# Designing a nanobody against a DUF559 domain-containing protein

The target, a DUF559 domain-containing protein from Bacteroidota: MNEEQKDPETEKPGYITANPKSYGFIKQMRDHLKDNPTEAEKVLWKYLRRKQTGYKVRRQHIIDDFITDFVCLSKKLVIEIDGKIHLQQKEYDRLRTARLNELGYQVIRFTNEEVLAKPDRIKAKIKEYLDEIEDN

The starting nanobody (both chains are numbered sequentially): QVQLVESGGGLVQAEGSLRLSCLVSGDIYNAFLAGWYRQAPGKQREFVARILQNGSITYADSVRGRFTISKDNSKKTLYLQMGSLQPEDTAVYYCRLRSTNDYWGQGTQVTVSS

In silico complex, binder last:
């Protein structure tokens, strides 16, 4: 942990990217998720940390009212691991993606099974997505 | 399985216009990108235009200002409106959709006569 905060972008621009009334609660939820990752999250993080894709990836980062599993802020790419593929989850994912798209982010999703089975391949796909997003 | 079918190509006089369509048998909204590419005889396939999932649009320099990419979610269709067509725009035009996998259409011929 750095001396000031885990995510200075989130803390410093918090009023810009998050609802001030709910920020403290969302941050507490984010901290819990960061301390209690799923097995797929742990596995994928081993492949994403330390700029192994060539880009800085953060985990459990808050955007608006959402806690994202992983994000590359410089490319505005959100990466999510979904363990539930149901009709209800499909609608929630559509709405979540639409809101993140309004904020300029793109969202890609993988299942827990995909990540656990071939995490090196998932990293390679993430790098391909990151490389296809133009720098501006 | 996602299938892409291009249509709207044909023969047109220089300075003319065409609108290409790409019908998608799957979900176009969640795709990472949707775009158009082209390949002229004896040349490599080249980028023309794309829309990213977040709505960001990019054009190749050679077509900027003359071509417009768009999509219609209700019709599951990607469009390329081509204006001020020139003979050098003659090519087979391909629709591309990148999601979990990378999908390409079969192509539609555009021929611009002088």
């Amino acid at each position: 942990m750095n001396e000031e905060q885990k995510d200075p972008e989130t803390e410093k621009p918090g009023y810009i990217t998050a609802n001030p009334k709910s920020y403290g609660f969302i941050k507490q939820m984010r901290d819990h998720l960061k301390d209690n990752p799923t097995e797929a999250e742990k596995v994928l993080w081993k492949y994403l940390r330390r700029k192994q894709t060539g880009y800085k990836v953060r985990r459990q980062h808050i955007i608006d009212d959402f806690i994202t599993d992983f994000v590359c802020l410089s490319k505005k790419l959100v990466i999510e691991i979904d363990g539930k593929i149901h009709l209800q989850q499909k609608e929630y994912d559509r709405l979540r993606t639409a809101r993140l798209n309004e904020l300029g982010y793109q969202v890609i999703r993988f299942t827990n099974e995909e990540v656990l089975a071939k995490p090196d391949r998932i990293k390679a796909k993430i790098k391909e997505y990151l490389d296809e997003i133009e720098d501006n | 399985q996602v299938q892409l079918v291009e249509s709207g190509g044909g023969l047109v006089q220089a300075e003319g216009s065409l609108r290409l369509s790409c019908l998608v048998s799957g979900d176009i909204y969640n795709a990472f990108l949707a775009g158009w590419y082209r390949q002229a005889p004896g040349k490599q396939r080249e980028f023309v235009a794309r829309i990213l999932q977040n709505g960001s649009i990019t054009y190749a320099d050679s077509v900027r200002g003359r071509f417009t990419i768009s999509k219609d979610n209700s019709k599951k269709t990607l469009y390329l409106q081509m204006g001020s067509l020139q003979p050098e725009d003659t090519a087979v035009y391909y629709c591309r959709l990148r999601s979990t996998n990378d999908y390409w259409g079969q192509g539609t011929q555009v021929t611009v006569s002088s």

Every structure and outcome here is a model's prediction, and none has been checked by experiment.

## The CDR loops against the target's strand and helices

Which direction does binding move with the binder swaps F32Y, N54G, T58D and R96D? Sharply downward, by prediction, and the starting design remains the baseline. There, the binder's F32 rests against the target's Q106, Y129, E132 and I133, while N54 and T58 hydrogen-bond to the target's G104 backbone and E134. R96 forms a salt bridge with the target's E132. The new aspartates could be repelled by those glutamates, but the candidate cannot be placed reliably, and no single swap can be blamed.

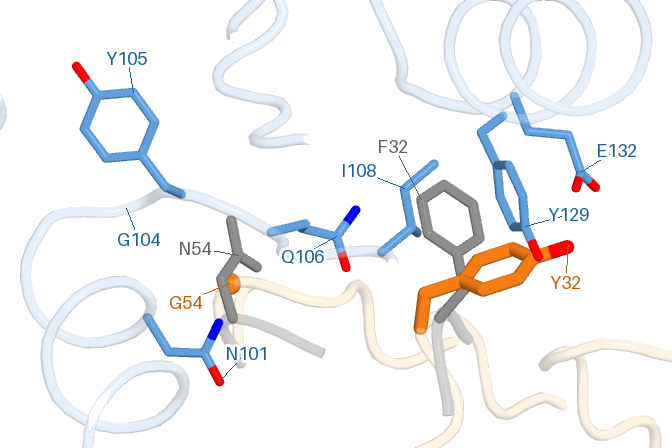
F32Y and N54G laid onto the earlier pose, with old side chains in gray, new ones in orange and target residues, including G104, Q106 and Y129, in blue. These views use one predicted model apiece and draw its polar contacts as dashes; the text goes by what most predictions agree on, which may be fewer bonds.

Is Q53N bad news for binding? Yes, predicted binding suffers badly. Q53, in CDR2, hydrogen-bonds to the target's N101 and V107 backbone, and its own backbone bonds to Q106. Asparagine keeps the amide but is one carbon shorter, so it may fail to span the site. No dependable pose emerges.

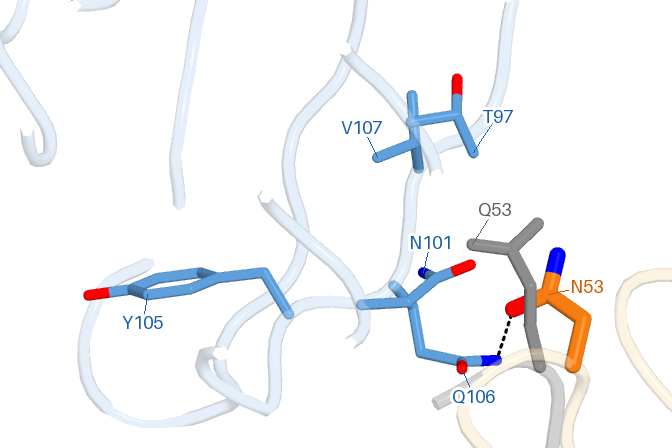
Q53N beside the target's N101, Q106 and V107.

Is the candidate with F32M and R98Y a weaker or stronger partner? Much weaker, the model suggests, with no settled binding position. Methionine replaces the flat CDR1 ring with a flexible chain, and tyrosine removes the charge that pairs CDR3 with the target's E128 and E132. Either change could contribute.

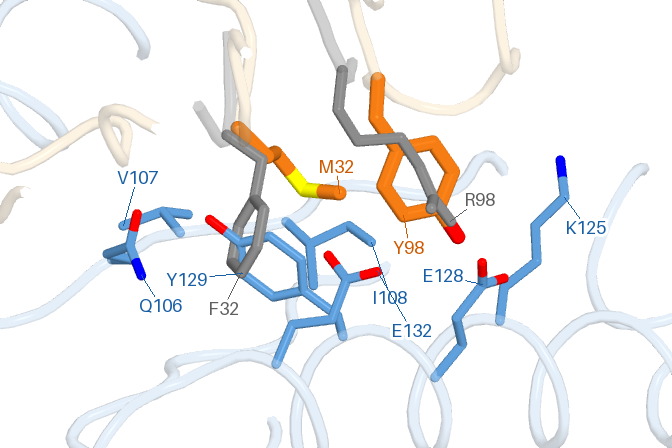
F32M and R98Y with the target's Q106, E128, Y129 and E132.

Would N54D with R96N make the binder better? Probably not; it is predicted to be far worse. N54D puts a negative charge where an amide bonds to the target's G104 backbone, and R96N gives up the salt bridge to the target's E132. Both plausibly cost something, though the pose is too uncertain to tell.

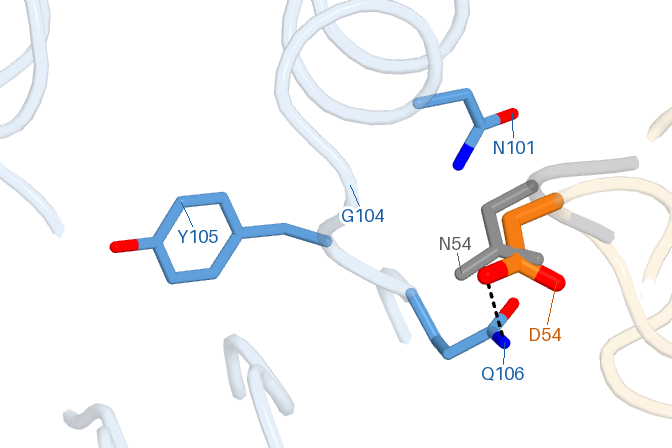
N54D near the target's N101, G104 and Q106.

What does L52F do to complex formation? The complex is predicted to be favored, and this candidate becomes the baseline. In CDR2, leucine touches only the target's Q106, whereas phenylalanine also reaches E132 and I133. The binder's R50 gains a salt bridge to that same E132. The broader ring probably covers surface that leucine leaves open.

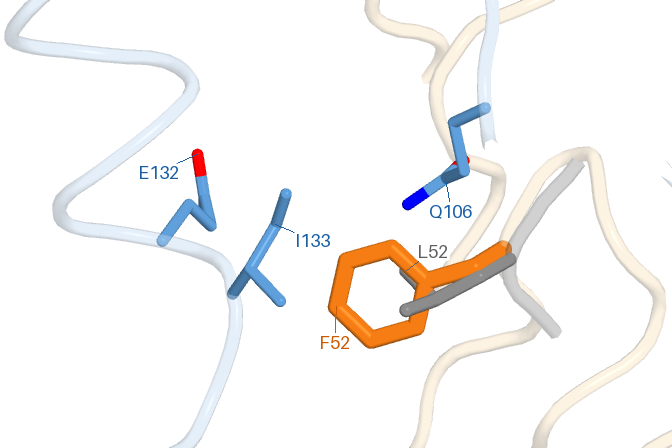
L52F against the target's Q106, E132 and I133.

How does R98K change affinity? Predicted affinity stays about the same, so the baseline keeps arginine. Lysine preserves both the salt bridge to the target's E128 and the contact with Y129, while the binder's F32 picks up contact with the target's E132. Arginine's particular shape appears unnecessary here.

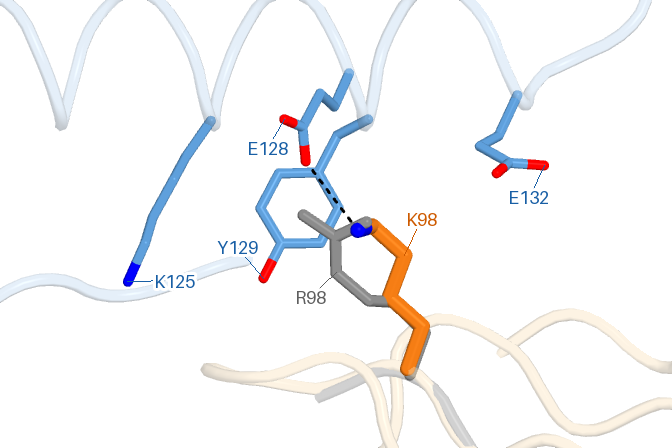
R98K alongside the target's E128, Y129 and E132.

Which way does binding go with F32I and Q53S? Steeply downward in the prediction, which offers no trustworthy pose. Branched isoleucine replaces the ring lying against the target's Q106, Y129 and I133, and serine is probably too short for glutamine's bonds to the target's N101 and V107. Their separate effects cannot be read from this pair.

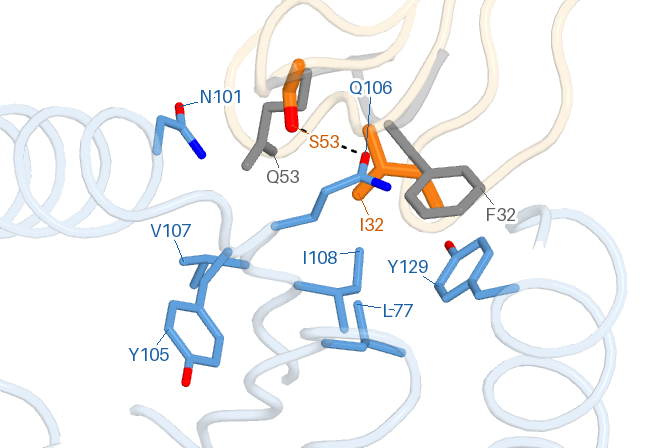
F32I and Q53S among the target's N101, Q106, V107 and Y129.

## The rim of the interface

Are T58N and T100Q bad news for binding? No, predicted binding rises, and both swaps join the baseline. In CDR2, N58 touches the target's E134 as threonine does. In CDR3, T100 has a backbone hydrogen bond to the target's K125, while Q100 only grazes K125 and Y129. These contacts do not explain the gain, and neither swap can claim it alone.

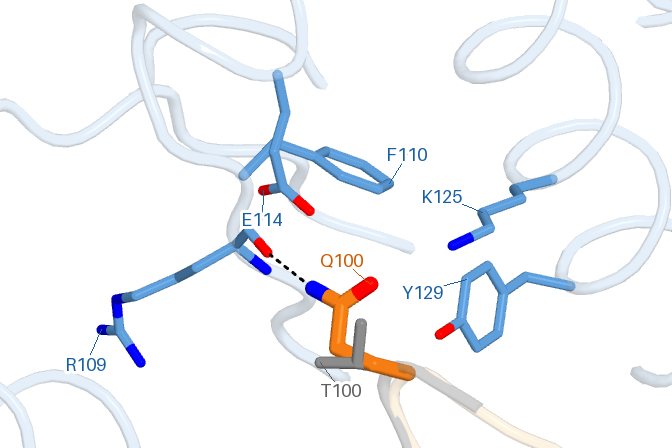
T100Q near the target's K125 and Y129.

Is the S99A candidate a weaker or stronger partner? Apparently neither, according to the model, and serine stays. This CDR3 residue hydrogen-bonds to the target's Y129 through its backbone, which alanine does equally well. The serine hydroxyl seems dispensable.

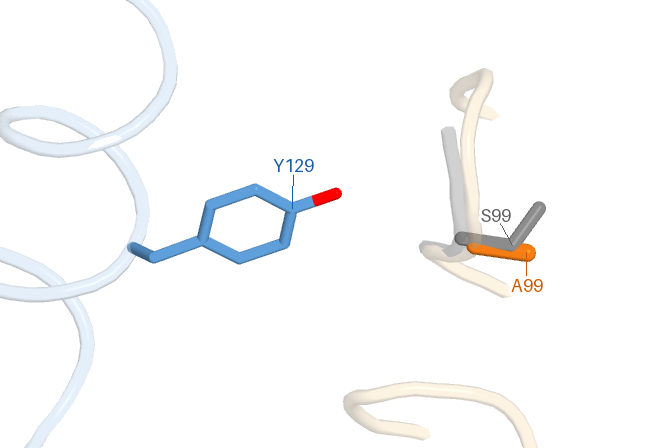
S99A next to the target's Y129.

## CDR1 and its neighbors around the target's Y129

Would F32L make the binder better? Probably not; it looks worse in the model. Leucine keeps contact with the target's Y129, adds a backbone bond to it and touches I108, but loses Q106, E132 and I133. The binder's F52 also leaves the target's E132, although Q100 reaches the target's F110. In these surroundings, the smaller side chain seems to cover the patch less well.

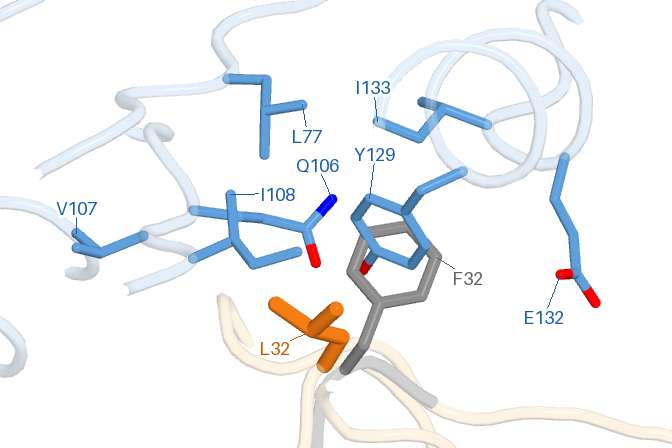
F32L among the target's Q106, I108, Y129, E132 and I133.

What do Y29F and S99A together do to complex formation? They are predicted to leave it essentially unaffected, and neither is kept. Position 29 in CDR1 has no lasting contact with the target as either residue, and A99 again retains the backbone bond to the target's Y129. Neither lost hydroxyl appears to serve the interface.

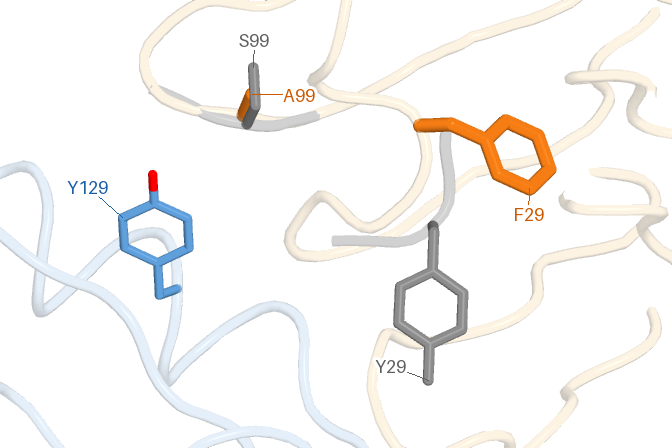
S99A and Y29F, shown with the target's Y129.

How do F32G and F52W change affinity? They are expected to lower it greatly. Glycine leaves position 32 with only a backbone bond to the target's Y129, while W52 retains phenylalanine's contacts and extends to that tyrosine. The binder's Y37, Q53 and Q100 gain contacts, but Q53 and S99 lose their backbone bonds to the target's Q106 and Y129. A bigger ring next door apparently cannot make up for the missing side chain, though tryptophan may carry its own cost.

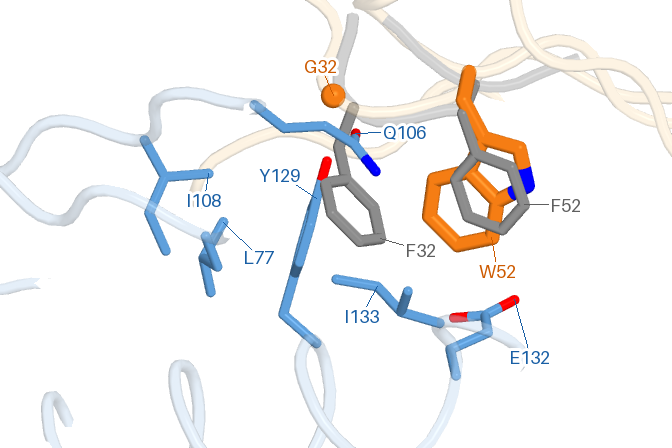
F52W and F32G with the target's Q106, Y129, E132 and I133.

## From the target's N101 across to its acidic patch

Which direction does binding move with Q53S alone? Downward, the model predicts. Serine keeps the backbone bond to the target's Q106 and adds a side-chain bond to it, but no longer reaches N101 or V107. The binder's N54 also loses contact with the target's N101. Together with Q53N, this suggests that glutamine's length matters for linking the target's helix and strand.

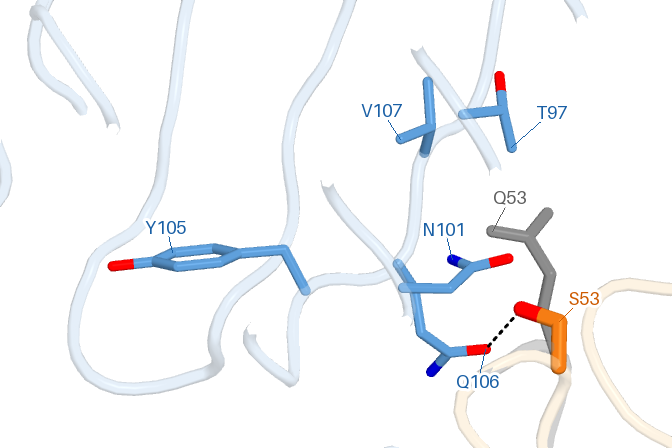
Q53S beside the target's N101, Q106 and V107.

Are L33G and R96F bad news for binding? Yes, predicted binding suffers. L33 in CDR1 leans on the target's E132 and R96 in CDR3 pairs with its charge, but neither replacement holds any contact. The binder's F32, R50 and Q53 make new contacts, while F52 loses the target's I133. Weaker engagement of the target's E132 is a likely cause, though the two swaps cannot be separated.

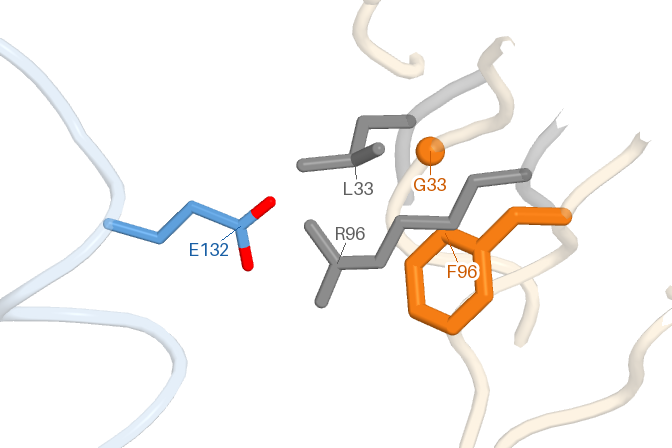
L33G and R96F around the target's E132.

Is the candidate with F32Y alone a weaker or stronger partner? Far weaker, by prediction. Tyrosine keeps the target's Q106, Y129 and I133, trades E132 for I108 and hydrogen-bonds to the Y129 backbone. Those contacts do not obviously explain so large a drop. One possibility is that the hydroxyl is costly to fit into a snug, largely nonpolar site.

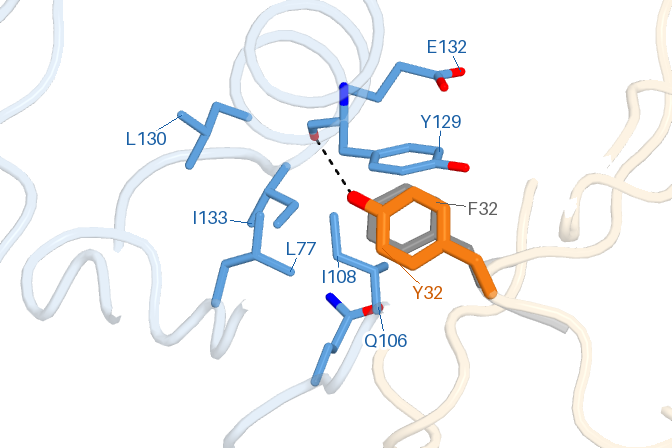
F32Y among the target's Q106, I108, Y129 and I133.

Would F32Y, L33T, F52T and R96N make the binder better? Probably not; the prediction is far worse, with no credible placement on the target. All four original side chains meet the target's E132, and the swaps make three nonpolar residues more polar while removing a positive charge. F32Y is already very damaging alone, so little can be learned about the others.

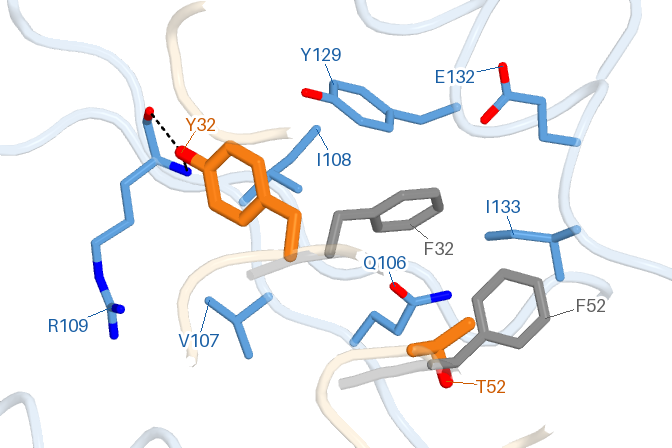
F32Y and F52T near the target's Q106, Y129, E132 and I133.

What does N58Y do to complex formation? It is predicted to make little difference, so asparagine stays. Tyrosine keeps the contact with the target's E134 and adds a hydrogen bond to N136. A bond to the very end of the chain, probably mobile and exposed to water, may be worth little.

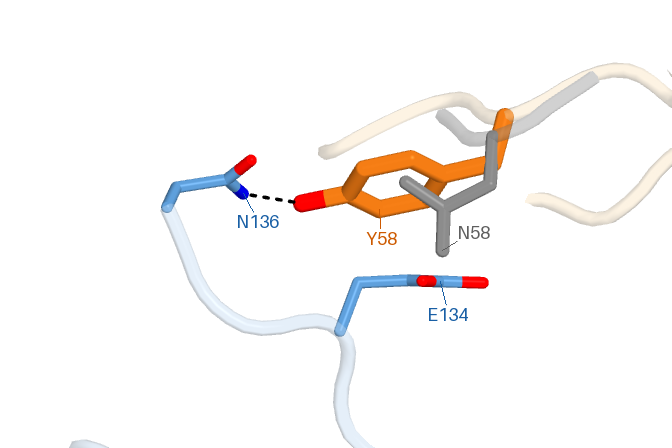
N58Y by the target's E134 and N136.

How do A31S, F32L, R50K and R98L change affinity? They are predicted to raise it, and all four are carried forward. Position 31 makes no lasting contact before or after. L32 holds the target's Q106, Y129 and I133, though not E132. K50 gives up arginine's salt bridge to the target's E134, keeps the one to E132 and adds a bond to that residue's backbone. L98 trades the salt bridge with the target's E128 for close contact along E128, Y129 and E132.

Elsewhere, the binder's N30 now meets the target's I108 and R109 and bonds to the R109 backbone, while N58 leaves the target's E134. Since F32L alone is unfavorable, its fit probably depends on the accompanying swaps, and the gain belongs to the group.

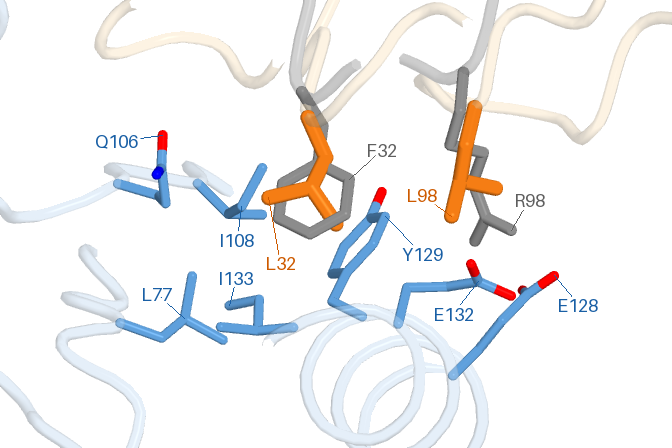
F32L and R98L against the target's Q106, E128, Y129, E132 and I133.

## What the target wants from a binder

That last candidate is the best overall, predicted to bind far better than the start and with a confidently modelled interface. It carries A31S, F32L, R50K, L52F, T58N, R98L and T100Q.

Its sequence: QVQLVESGGGLVQAEGSLRLSCLVSGDIYNSLLAGWYRQAPGKQREFVAKIFQNGSINYADSVRGRFTISKDNSKKTLYLQMGSLQPEDTAVYYCRLLSQNDYWGQGTQVTVSS

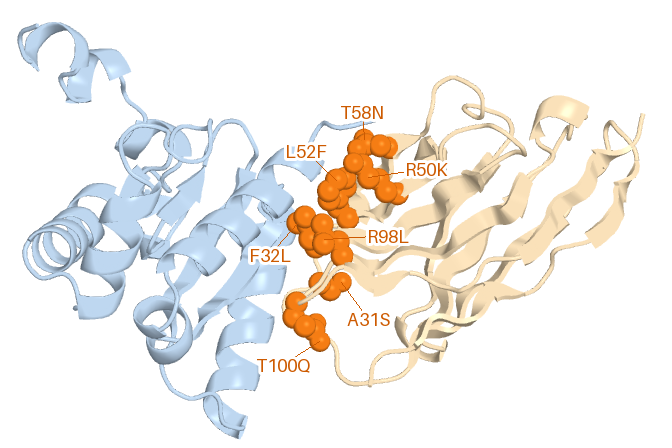
The whole final complex, with the target in pale blue, the binder in pale orange and side chains that differ from the start as orange spheres.

The predictions favor nonpolar cover over the target's Q106, Y129 and I133. On the binder, that means phenylalanine at 52 and a hydrophobic side chain at 32, either phenylalanine or leucine accompanied by S31, K50 and L98. They also favor glutamine at binder position 53, reaching the target's N101 and V107, with N54 and N30 bonding to the target's backbone on either side.

Around the target's E132, the favored arrangement has positive charges at binder positions 50 and 96 and leucine at 33, though these are never tested singly. Binder position 98 accepts arginine or lysine, and leucine in the best combination. Positions 29, 58 and 99 tolerate the swaps tried.

The predictions argue against tyrosine at binder position 32 and shorter side chains at 53. Less directly, they discourage emptying position 32, removing the charge at 96 or adding acids near the target's glutamates. The binder's D102 still lies close to the target's E128, a possible repulsion that no candidate tests.